# A nanobody against a MalT-like TPR domain

The target is a MalT-like TPR region domain-containing protein from Hungatella hathewayi, possibly a single domain of it.

Target sequence: MSLSNRLIQQYQNSMTTNHSVFREVLKMTEECLTLAEHEFEKKGAVYMSLGNLYVTVEDWKKALEYFKLAKKQFTISNSRYLESAEMAIGIYENY

Starting nanobody (VHH): DVQLVESGGGLVQPGGSLRLSCAASESISNFLFDAWYRQGPGEQRELVAVIVPRRPPKYADSVKGRFTISRDNAKNMVYLLMSNLRPEDTAVYYCNRNGREPWGQGTQVTVSS

Predicted starting complex, target first:
């Protein structure tokens, strides 16, 4: 979970459009989904990371899909992060 | 948890100006968005202004042309410059970075003659 966010941060900080780095981070983040399959809170966090990753490449449609999936998980887990997902949806749906 | 501290609010007359500031207790290196929200009495918190990476800022229709959001990365600060204030801008103003919680205490802006 936090590893994916650190990789997104490094990608963002490099100011790079290197698609191989994006795809590598995407693959690692998607593998985290498998590890989080039965934990709503962790699965929600991985979906947030996927959404954030797609924001970095301005794929608003994919980002929104993942933020909505995160919201669904956080609703089930009654997560304190539910509002974070809702804010992201509200912001990025207009891009 | 990152603590957000809003400041710069106050009582102003209609047509006046204020600059709100948002400080964070620690550096937030993963920039996804910075935003200002406001909440009037009995109202839900509403988005006022937002910056996302590599895109121009966006504003609520009610504040376009009057408010300007900006970032100072070196100082880890976000600002909201408010001009030509109106009574309907009266609210508690909150900043938010990347959708993180908890919210700060906010800063009260009151526009009254």
């Amino acid at each position: 979970m936090s590893l994916s966010n650190r990789l997104i941060q490094q990608y963002q900080n490099s100011m790079t459009t290197n698609h191989s780095v994006f795809r590598e981070v995407l693959k690692m983040t998607e593998e985290c989904l498998t590890l989080a399959e039965h934990e709503f809170e962790k699965k929600g966090a991985v979906y947030m990371s996927l959404g954030n990753l797609y924001v970095t490449v301005e794929d608003w449609k994919k980002a929104l899909e993942y933020f909505k999936l995160a919201k669904k998980q956080f609703t089930i887990s009654n997560s304190r992060y539910l509002e974070s997902a809702e804010m992201a949806i509200g912001i990025y749906e207009n891009y | 948890d990152v603590q957000l501290v809003e400041s710069g609010g106050g009582l102003v007359q209609p047509g006046g100006s204020l600059r709100l500031s948002c400080a964070a207790s620690e550096s937030i290196s993963n920039f996804l968005f910075d935003a200002w929200y406001r909440q009037g009495p009995g109202e839900q918190r509403e988005l006022v202004a937002v910056i996302v990476p590599r895109r121009p800022p966006k504003y609520a229709d009610s504040v376009k042309g009057r408010f300007t959001i900006s970032r100072d990365n070196a100082k880890n600060m976000v600002y909201l410059l408010m001009s030509n204030l109106r009574p309907e801008d009266t609210a508690v103003y909150y900043c938010n970075r990347n959708g993180r919680e908890p919210w700060g205490q906010g800063t009260q802006v009151t526009v009254s003659s």

The site is mostly helical. The target's Met87, Ile91, Tyr92 and Tyr95 offer a largely nonpolar surface to the nanobody's CDR1, CDR2 and framework. Its acidic Glu58 faces CDR2, while Glu83 lies near CDR3.

All structures and outcomes here are model predictions, not experimental results. Residues are numbered sequentially along each chain, without an antibody numbering scheme. Every mutation is in the nanobody, and each mutant is made from and compared with the current lead, initially the starting design.

## Val52→Phe

Following Val52→Phe, the nanobody is predicted to bind far more weakly. This CDR2 valine rests against the target's Tyr92 and Tyr95. The mutant cannot be placed reliably, so its contacts are unknown, but a phenyl ring may be too bulky for a space that suits valine.

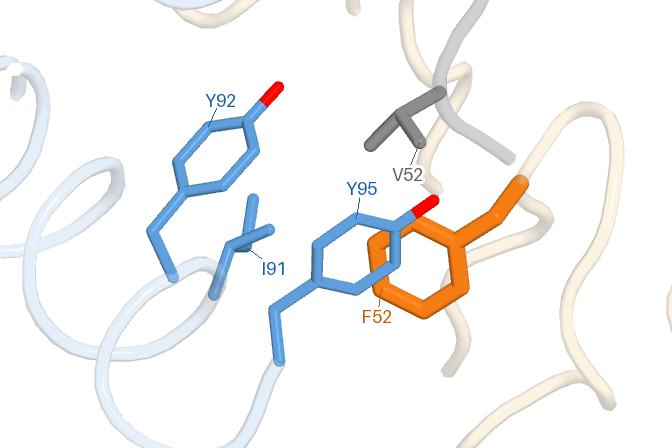
Val52→Phe, with the old side chain in gray, the new one in orange and the target's Ile91, Tyr92 and Tyr95 in blue. The close-ups each come from a single predicted structure, whose polar contacts are dashed; the text follows the consensus of the predictions, so the two can differ.

## Phe33→Leu

Phe33→Leu leaves the nanobody a much weaker predicted binder. The CDR1 phenylalanine lies against the target's Ile91 and Tyr92, and with leucine no dependable binding arrangement emerges. Since both side chains are hydrophobic, the ring's size and flat shape probably matter.

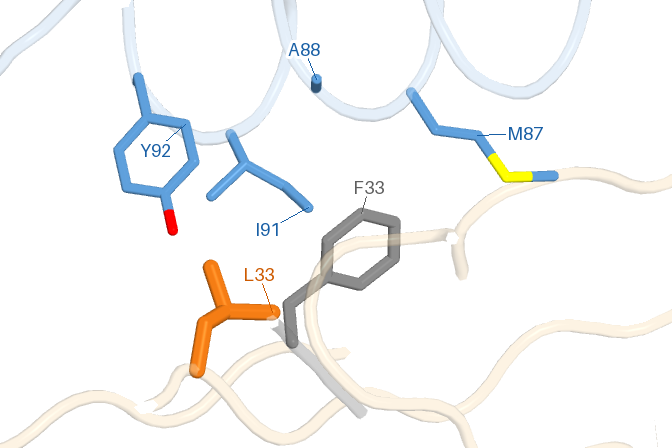
Phe33→Leu near the target's Met87, Ala88, Ile91 and Tyr92.

## Arg100→Tyr

The predicted effect of Arg100→Tyr on binding is positive. The CDR3 arginine has no stable partner, and the tyrosine only grazes the target's Ser84. The larger changes are elsewhere: the nanobody's Leu32 reaches the target's Phe67, and its Phe33 trades the target's Tyr92 for Met87 and Ala88. Salt bridges from the nanobody's Arg45 and Arg54 to the target's Glu83 and Glu58, respectively, disappear. Better nonpolar seating of CDR1 may outweigh those losses. This mutant becomes the current lead.

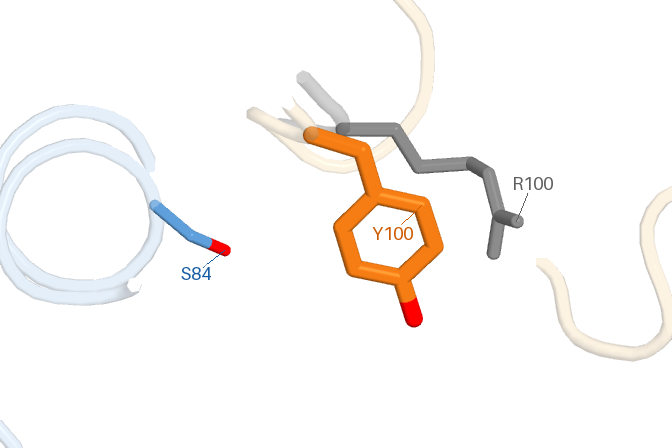
Arg100→Tyr beside the target's Ser84.

## Phe33→Thr

Predicted binding after Phe33→Thr is sharply reduced. The ring now covers the target's Met87, Ala88 and Ile91, whereas threonine contacts and hydrogen-bonds to its Tyr92. The nanobody repositions, and its Leu32 loses the target's Asn52 and Phe67. A small polar group seems a poor exchange for a broad hydrophobic face.

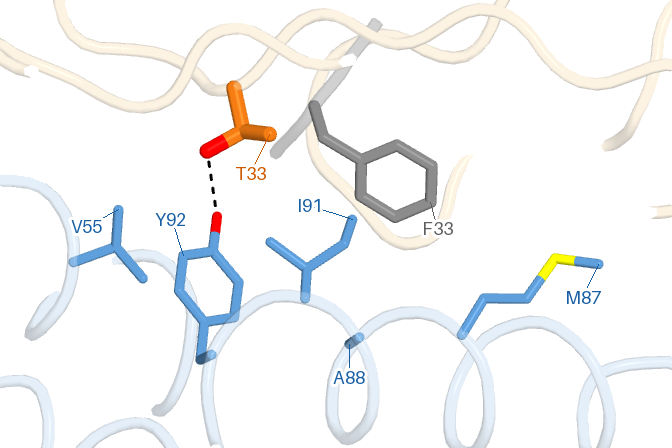
Phe33→Thr with the target's Val55, Met87, Ala88, Ile91 and Tyr92.

## Gly99→Ala

In the presence of Gly99→Ala, computed binding is greatly diminished. This CDR3 glycine skims the target's Glu83, Ser84 and Met87. Alanine settles against Ser84 and forms a backbone hydrogen bond to it, but the nanobody moves, its Leu32 leaving the target's Phe67 and its Phe33 leaving the target's Ala88. Even a methyl group here may unsettle CDR1's fit.

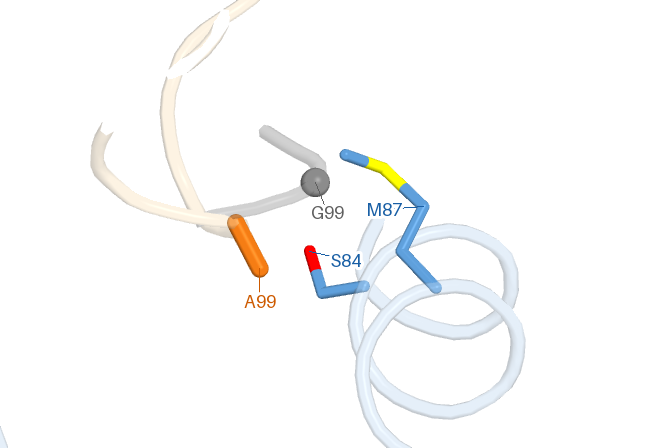
Gly99→Ala next to the target's Ser84 and Met87.

## Glu101→Pro

The expected outcome of Glu101→Pro is an improvement in binding. The CDR3 glutamate sits close to the target's Glu83, placing negative charges together. Proline removes that pairing and nestles against the target's Arg80 and Tyr81. Relief of repulsion, new packing and a stiffer loop could all contribute. The mutation joins Arg100→Tyr in the current lead.

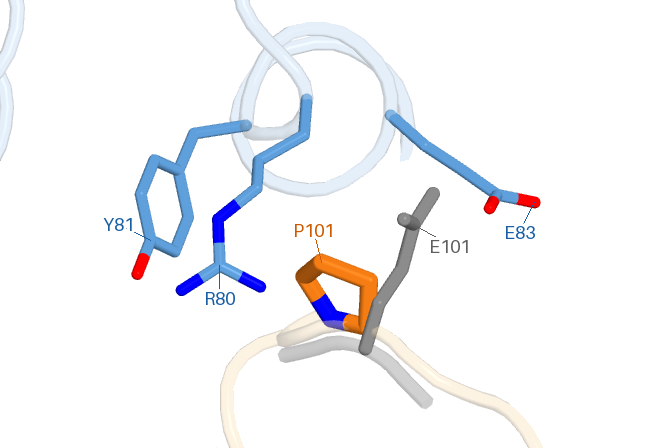
Glu101→Pro among the target's Arg80, Tyr81 and Glu83.

## Gly99→Ser

Following Gly99→Ser, the nanobody is expected to bind more weakly. Like alanine, serine turns glycine's light touch into packing and a backbone hydrogen bond with the target's Ser84. Meanwhile, the nanobody's Phe33 loses the target's Ala88, and its Pro53 loses the target's Gln12. The local gain again seems to cost contacts in other loops.

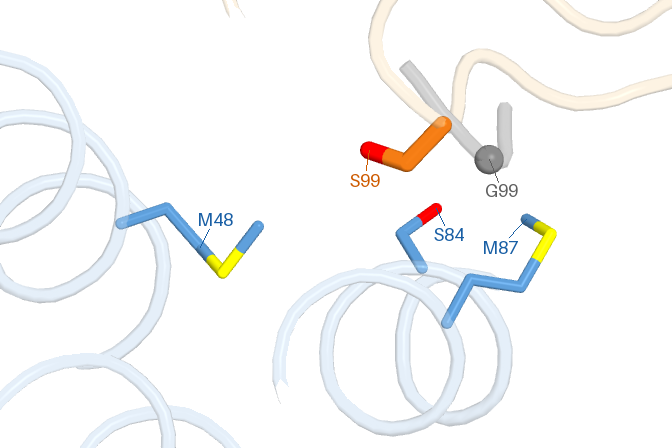
Gly99→Ser with the target's Met48, Ser84 and Met87.

## Arg54→Ser

Arg54→Ser leaves predicted binding about as good as before. The CDR2 arginine hydrogen-bonds to the target's backbone at Tyr11, Gln12, Thr16 and Thr56, and lies along its Met15 and Thr56. Serine merely brushes the target's Glu58, although the nanobody's Asn30 gains a hydrogen bond to the target's Asn52. The arginine's network may be worth little once the cost of desolvating and ordering it is paid. The current lead keeps arginine.

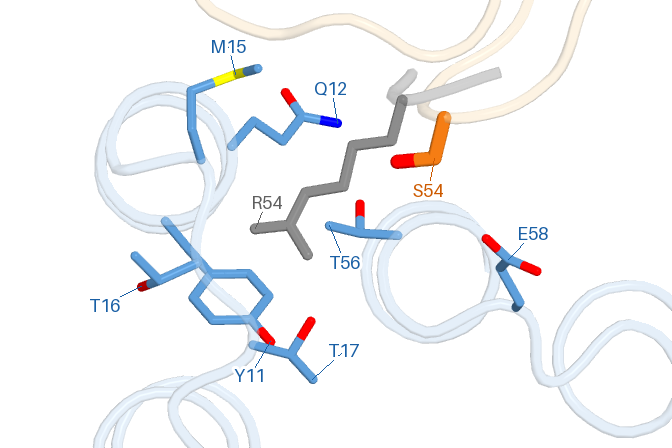
Arg54→Ser near the target's Tyr11, Gln12, Met15, Thr16, Thr56 and Glu58.

## Phe33→Val

The modelled effect of Phe33→Val on binding is strongly negative, and the mutant finds no convincing placement. Valine is nonpolar but short and branched, and presumably cannot span the target's Met87, Ala88 and Ile91 as the ring does.

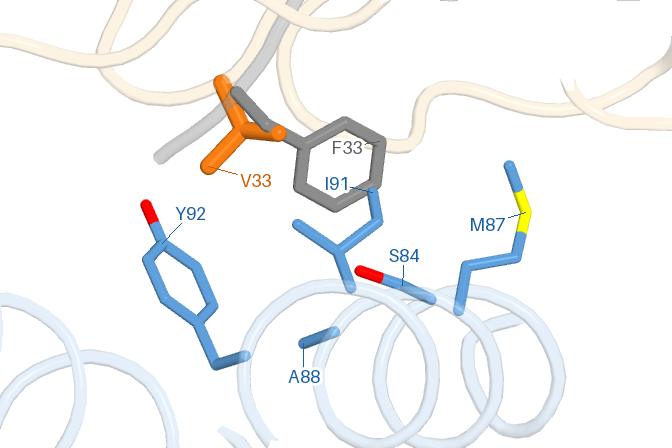
Phe33→Val, with the mutant laid onto the earlier design's pose, near the target's Met87, Ala88 and Ile91.

## Phe33→Trp

Computed binding after Phe33→Trp is reduced, though less severely than with the smaller residues. Tryptophan retains phenylalanine's contacts with the target's Met87, Ala88 and Ile91. However, the nanobody's Phe31 loses its backbone hydrogen bond to the target's Asn52, and its Pro53 and Arg54 lose contacts with the target's Gln12. An aromatic face appears to suit this patch, but the larger indole may displace its neighbors.

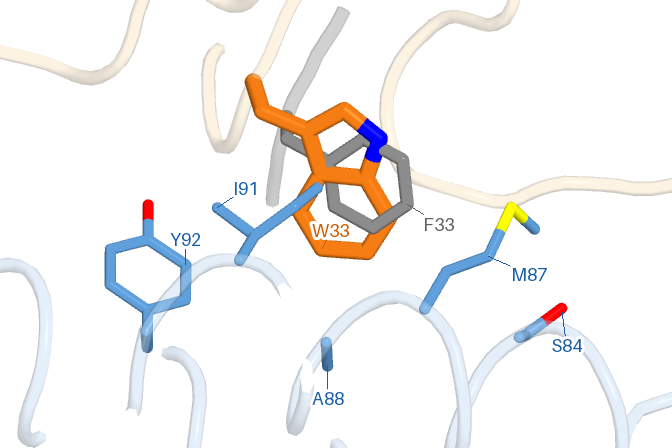
Phe33→Trp against the target's Met87, Ala88, Ile91 and Tyr92.

## Arg55→Lys

In the presence of Arg55→Lys, predicted binding is essentially unaffected. Lysine preserves this CDR2 position's salt bridge to the target's Glu58 but gives up arginine's packing against its Trp60 and Tyr95. That packing seems dispensable, while the value of the charge itself remains untested. The mutation is not carried forward.

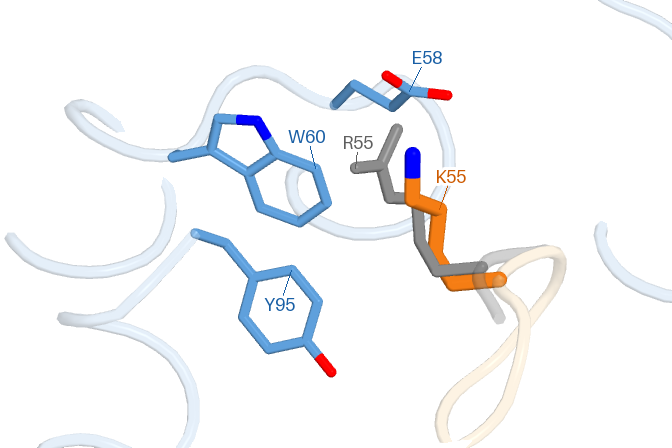
Arg55→Lys with the target's Glu58, Trp60 and Tyr95.

## Gly99→Tyr

The predicted outcome of Gly99→Tyr is a loss of binding strength. Where glycine makes only glancing contact, tyrosine spreads across the target's Met48, Ser84, Met87 and Ala88 and hydrogen-bonds to its Asn52. The nanobody shifts and gains salt bridges to the target's Glu58 and Glu83, but loses the one from its Asp1 to the target's Arg80. Its Phe31 also loses the bond to the target's Asn52, and its Leu32 leaves the target's Phe67. The new contacts apparently cannot repay the disturbance to CDR1.

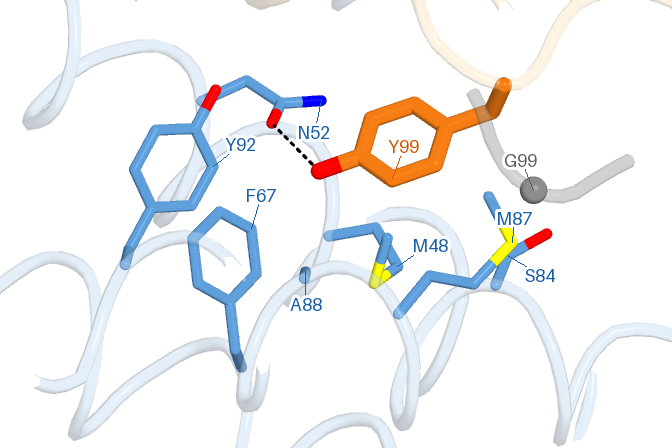
Gly99→Tyr among the target's Met48, Asn52, Ser84, Met87 and Ala88.

## Lys58→Arg

Following Lys58→Arg, the nanobody is predicted to bind about as strongly as before. This CDR2 lysine hydrogen-bonds to the target's backbone at Asn94 and lies against its Tyr95. Arginine keeps the packing and bonds instead to Tyr95 and the backbone of Ile91. Either long, basic side chain seems to serve, and the current lead retains lysine.

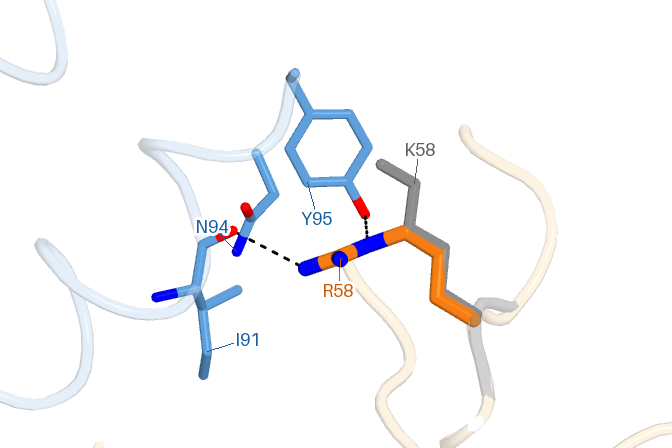
Lys58→Arg beside the target's Ile91, Asn94 and Tyr95.

## Phe31→Ile

Phe31→Ile leaves the nanobody a weaker binder in the prediction. The CDR1 phenylalanine hydrogen-bonds through its backbone to the target's Gln12 and Asn52, whereas isoleucine only just reaches them. A side chain can influence backbone bonds indirectly, and isoleucine's β-branch may favor a less suitable loop shape.

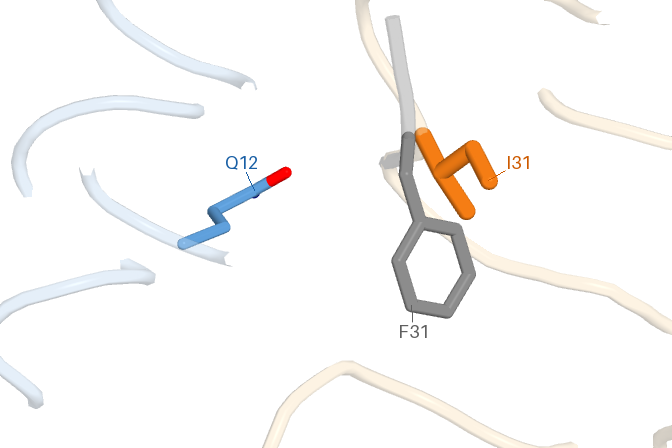
Phe31→Ile near the target's Gln12.

## Leu32→Gly

The computed effect of Leu32→Gly on binding is negative. This CDR1 leucine fits among the target's Asn52, Phe67 and Tyr92, with a backbone hydrogen bond to Tyr92. Glycine keeps only a faint contact with that tyrosine, which the nanobody's Phe33 takes over as the complex rearranges. Removing the side chain probably leaves a hydrophobic space unfilled and loosens the loop.

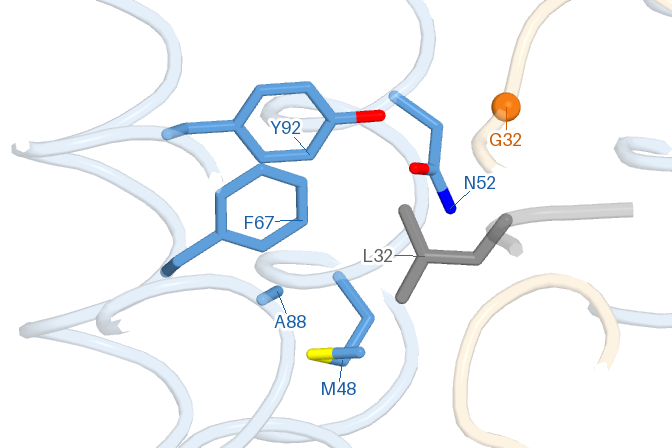
Leu32→Gly with the target's Met48, Asn52, Phe67, Ala88 and Tyr92.

## Gly99→Met

Modelled binding after Gly99→Met is greatly reduced. Methionine scarcely meets the target's Met87, and the nanobody changes position. As with tyrosine, its Asp1, Phe31 and Leu32 lose their respective contacts with the target's Arg80, Asn52 and Phe67. The penalty at position 99 does not follow size, since alanine fares worse than tyrosine. Glycine's backbone freedom may therefore matter alongside its compactness.

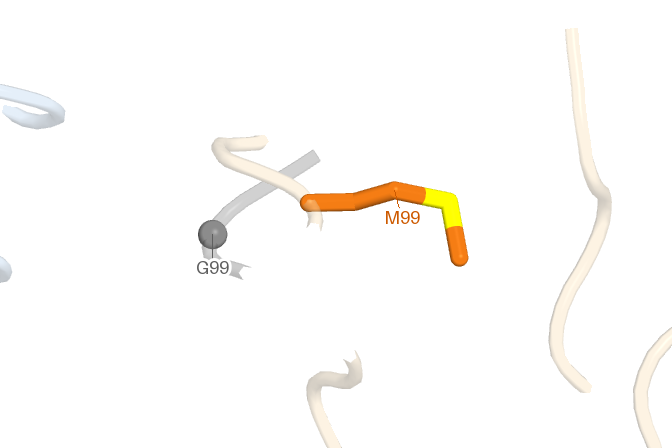
Gly99→Met, with the old binder laid onto the new pose and no target residue close enough to be drawn.

## Leu32→Gln

In the presence of Leu32→Gln, expected binding is diminished. Glutamine keeps the backbone hydrogen bond to the target's Tyr92 and adds a hydrogen bond to its Asn52, but lacks leucine's packing against Phe67 and Tyr92. The nanobody's Phe31 also loses its own bond to the target's Asn52. A polar amide seems unable to replace hydrocarbon beside these aromatic rings.

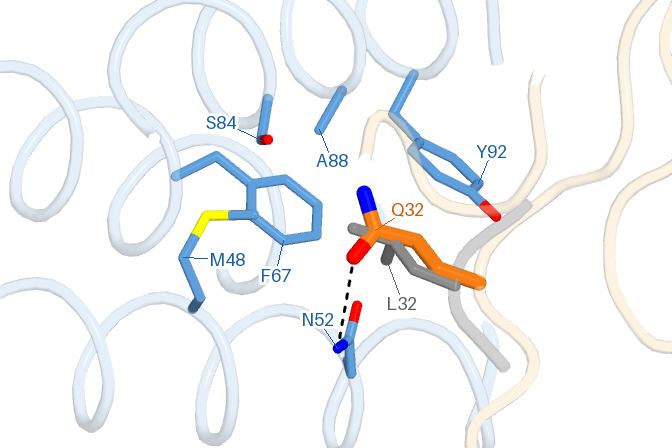
Leu32→Gln among the target's Asn52, Phe67 and Tyr92.

## Leu32→His

The modelled outcome of Leu32→His is a loss of affinity. Histidine abandons leucine's snug fit and makes only marginal contact with the target's Gln12 and Tyr92. The nanobody's Phe31 loses its backbone hydrogen bonds, and its Phe33 leaves the target's Met87 while gaining Tyr92. Together with glycine and glutamine, this suggests that position 32 needs nonpolar bulk.

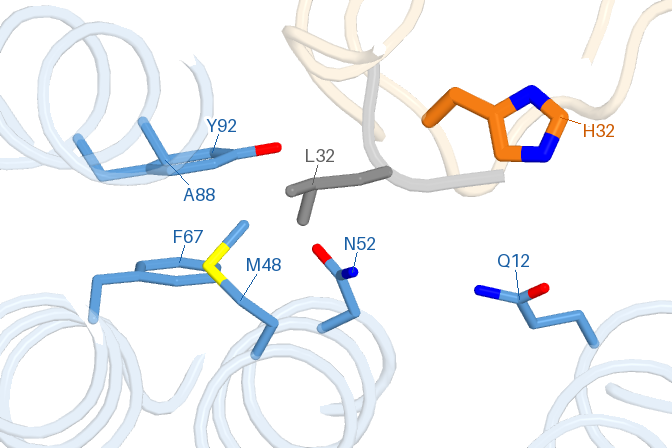
Leu32→His near the target's Gln12, Asn52, Phe67 and Tyr92.

## Ser29→Tyr

Following Ser29→Tyr, predicted binding is about as strong as before. Both residues make a backbone hydrogen bond from CDR1 to the target's Gln9. Tyrosine adds packing against the target's Arg6 and Gln9 and a hydrogen bond to Arg6, while the nanobody's Pro53 and Arg54 lose contacts with the target's Gln12. Gains and losses may cancel, and serine stays.

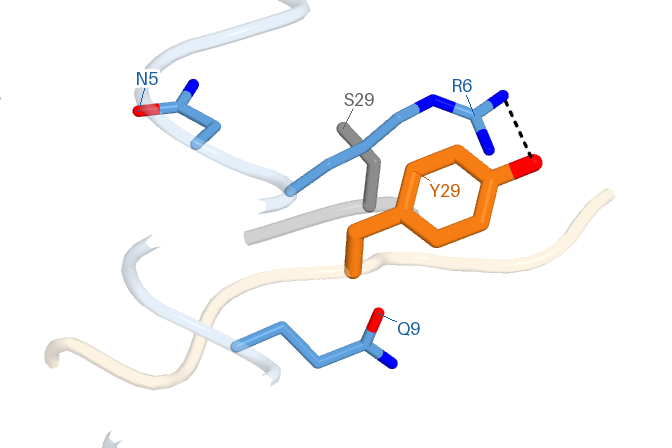
Ser29→Tyr beside the target's Asn5, Arg6 and Gln9.

## The resulting design

The best design overall carries Arg100→Tyr + Glu101→Pro. It is predicted to bind far better than the starting nanobody, with moderate confidence in the modelled interface. Both new residues lie against the target's Tyr81, and the proline also meets its Arg80.

Final nanobody: DVQLVESGGGLVQPGGSLRLSCAASESISNFLFDAWYRQGPGEQRELVAVIVPRRPPKYADSVKGRFTISRDNAKNMVYLLMSNLRPEDTAVYYCNRNGYPPWGQGTQVTVSS

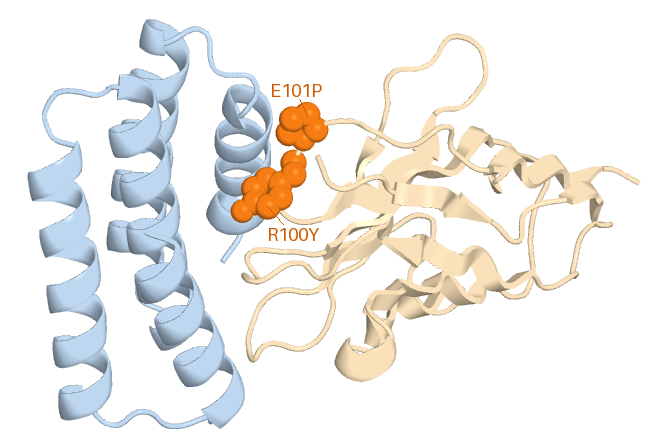
The whole final complex, with the target in pale blue, the nanobody in pale orange and the side chains that differ from the start as orange spheres.

## What this target wants from a binder

The predictions favor a closely fitted hydrophobic core. Phenylalanine at binder position 33 covers the target's Met87, Ala88 and Ile91, leucine at 32 fits against its Phe67 and Tyr92, and compact valine at 52 meets its Tyr92 and Tyr95. Phenylalanine at 31 appears to support backbone bonds to the target's Gln12 and Asn52. In CDR3, they favor glycine at 99, tyrosine over arginine at 100, and uncharged proline at 101.

The polar surroundings are more permissive. Lysine and arginine fare alike at binder positions 55 and 58, position 54 accepts serine, and position 29 accepts tyrosine.

The predictions argue against a smaller or larger residue at 33, glycine or polar groups at 32, isoleucine at 31, a bulky ring at 52, any of the side chains tried at 99, and an acidic residue near the target's Glu83. Above all, they favor preserving the fit of CDR1 over adding contacts that disturb it.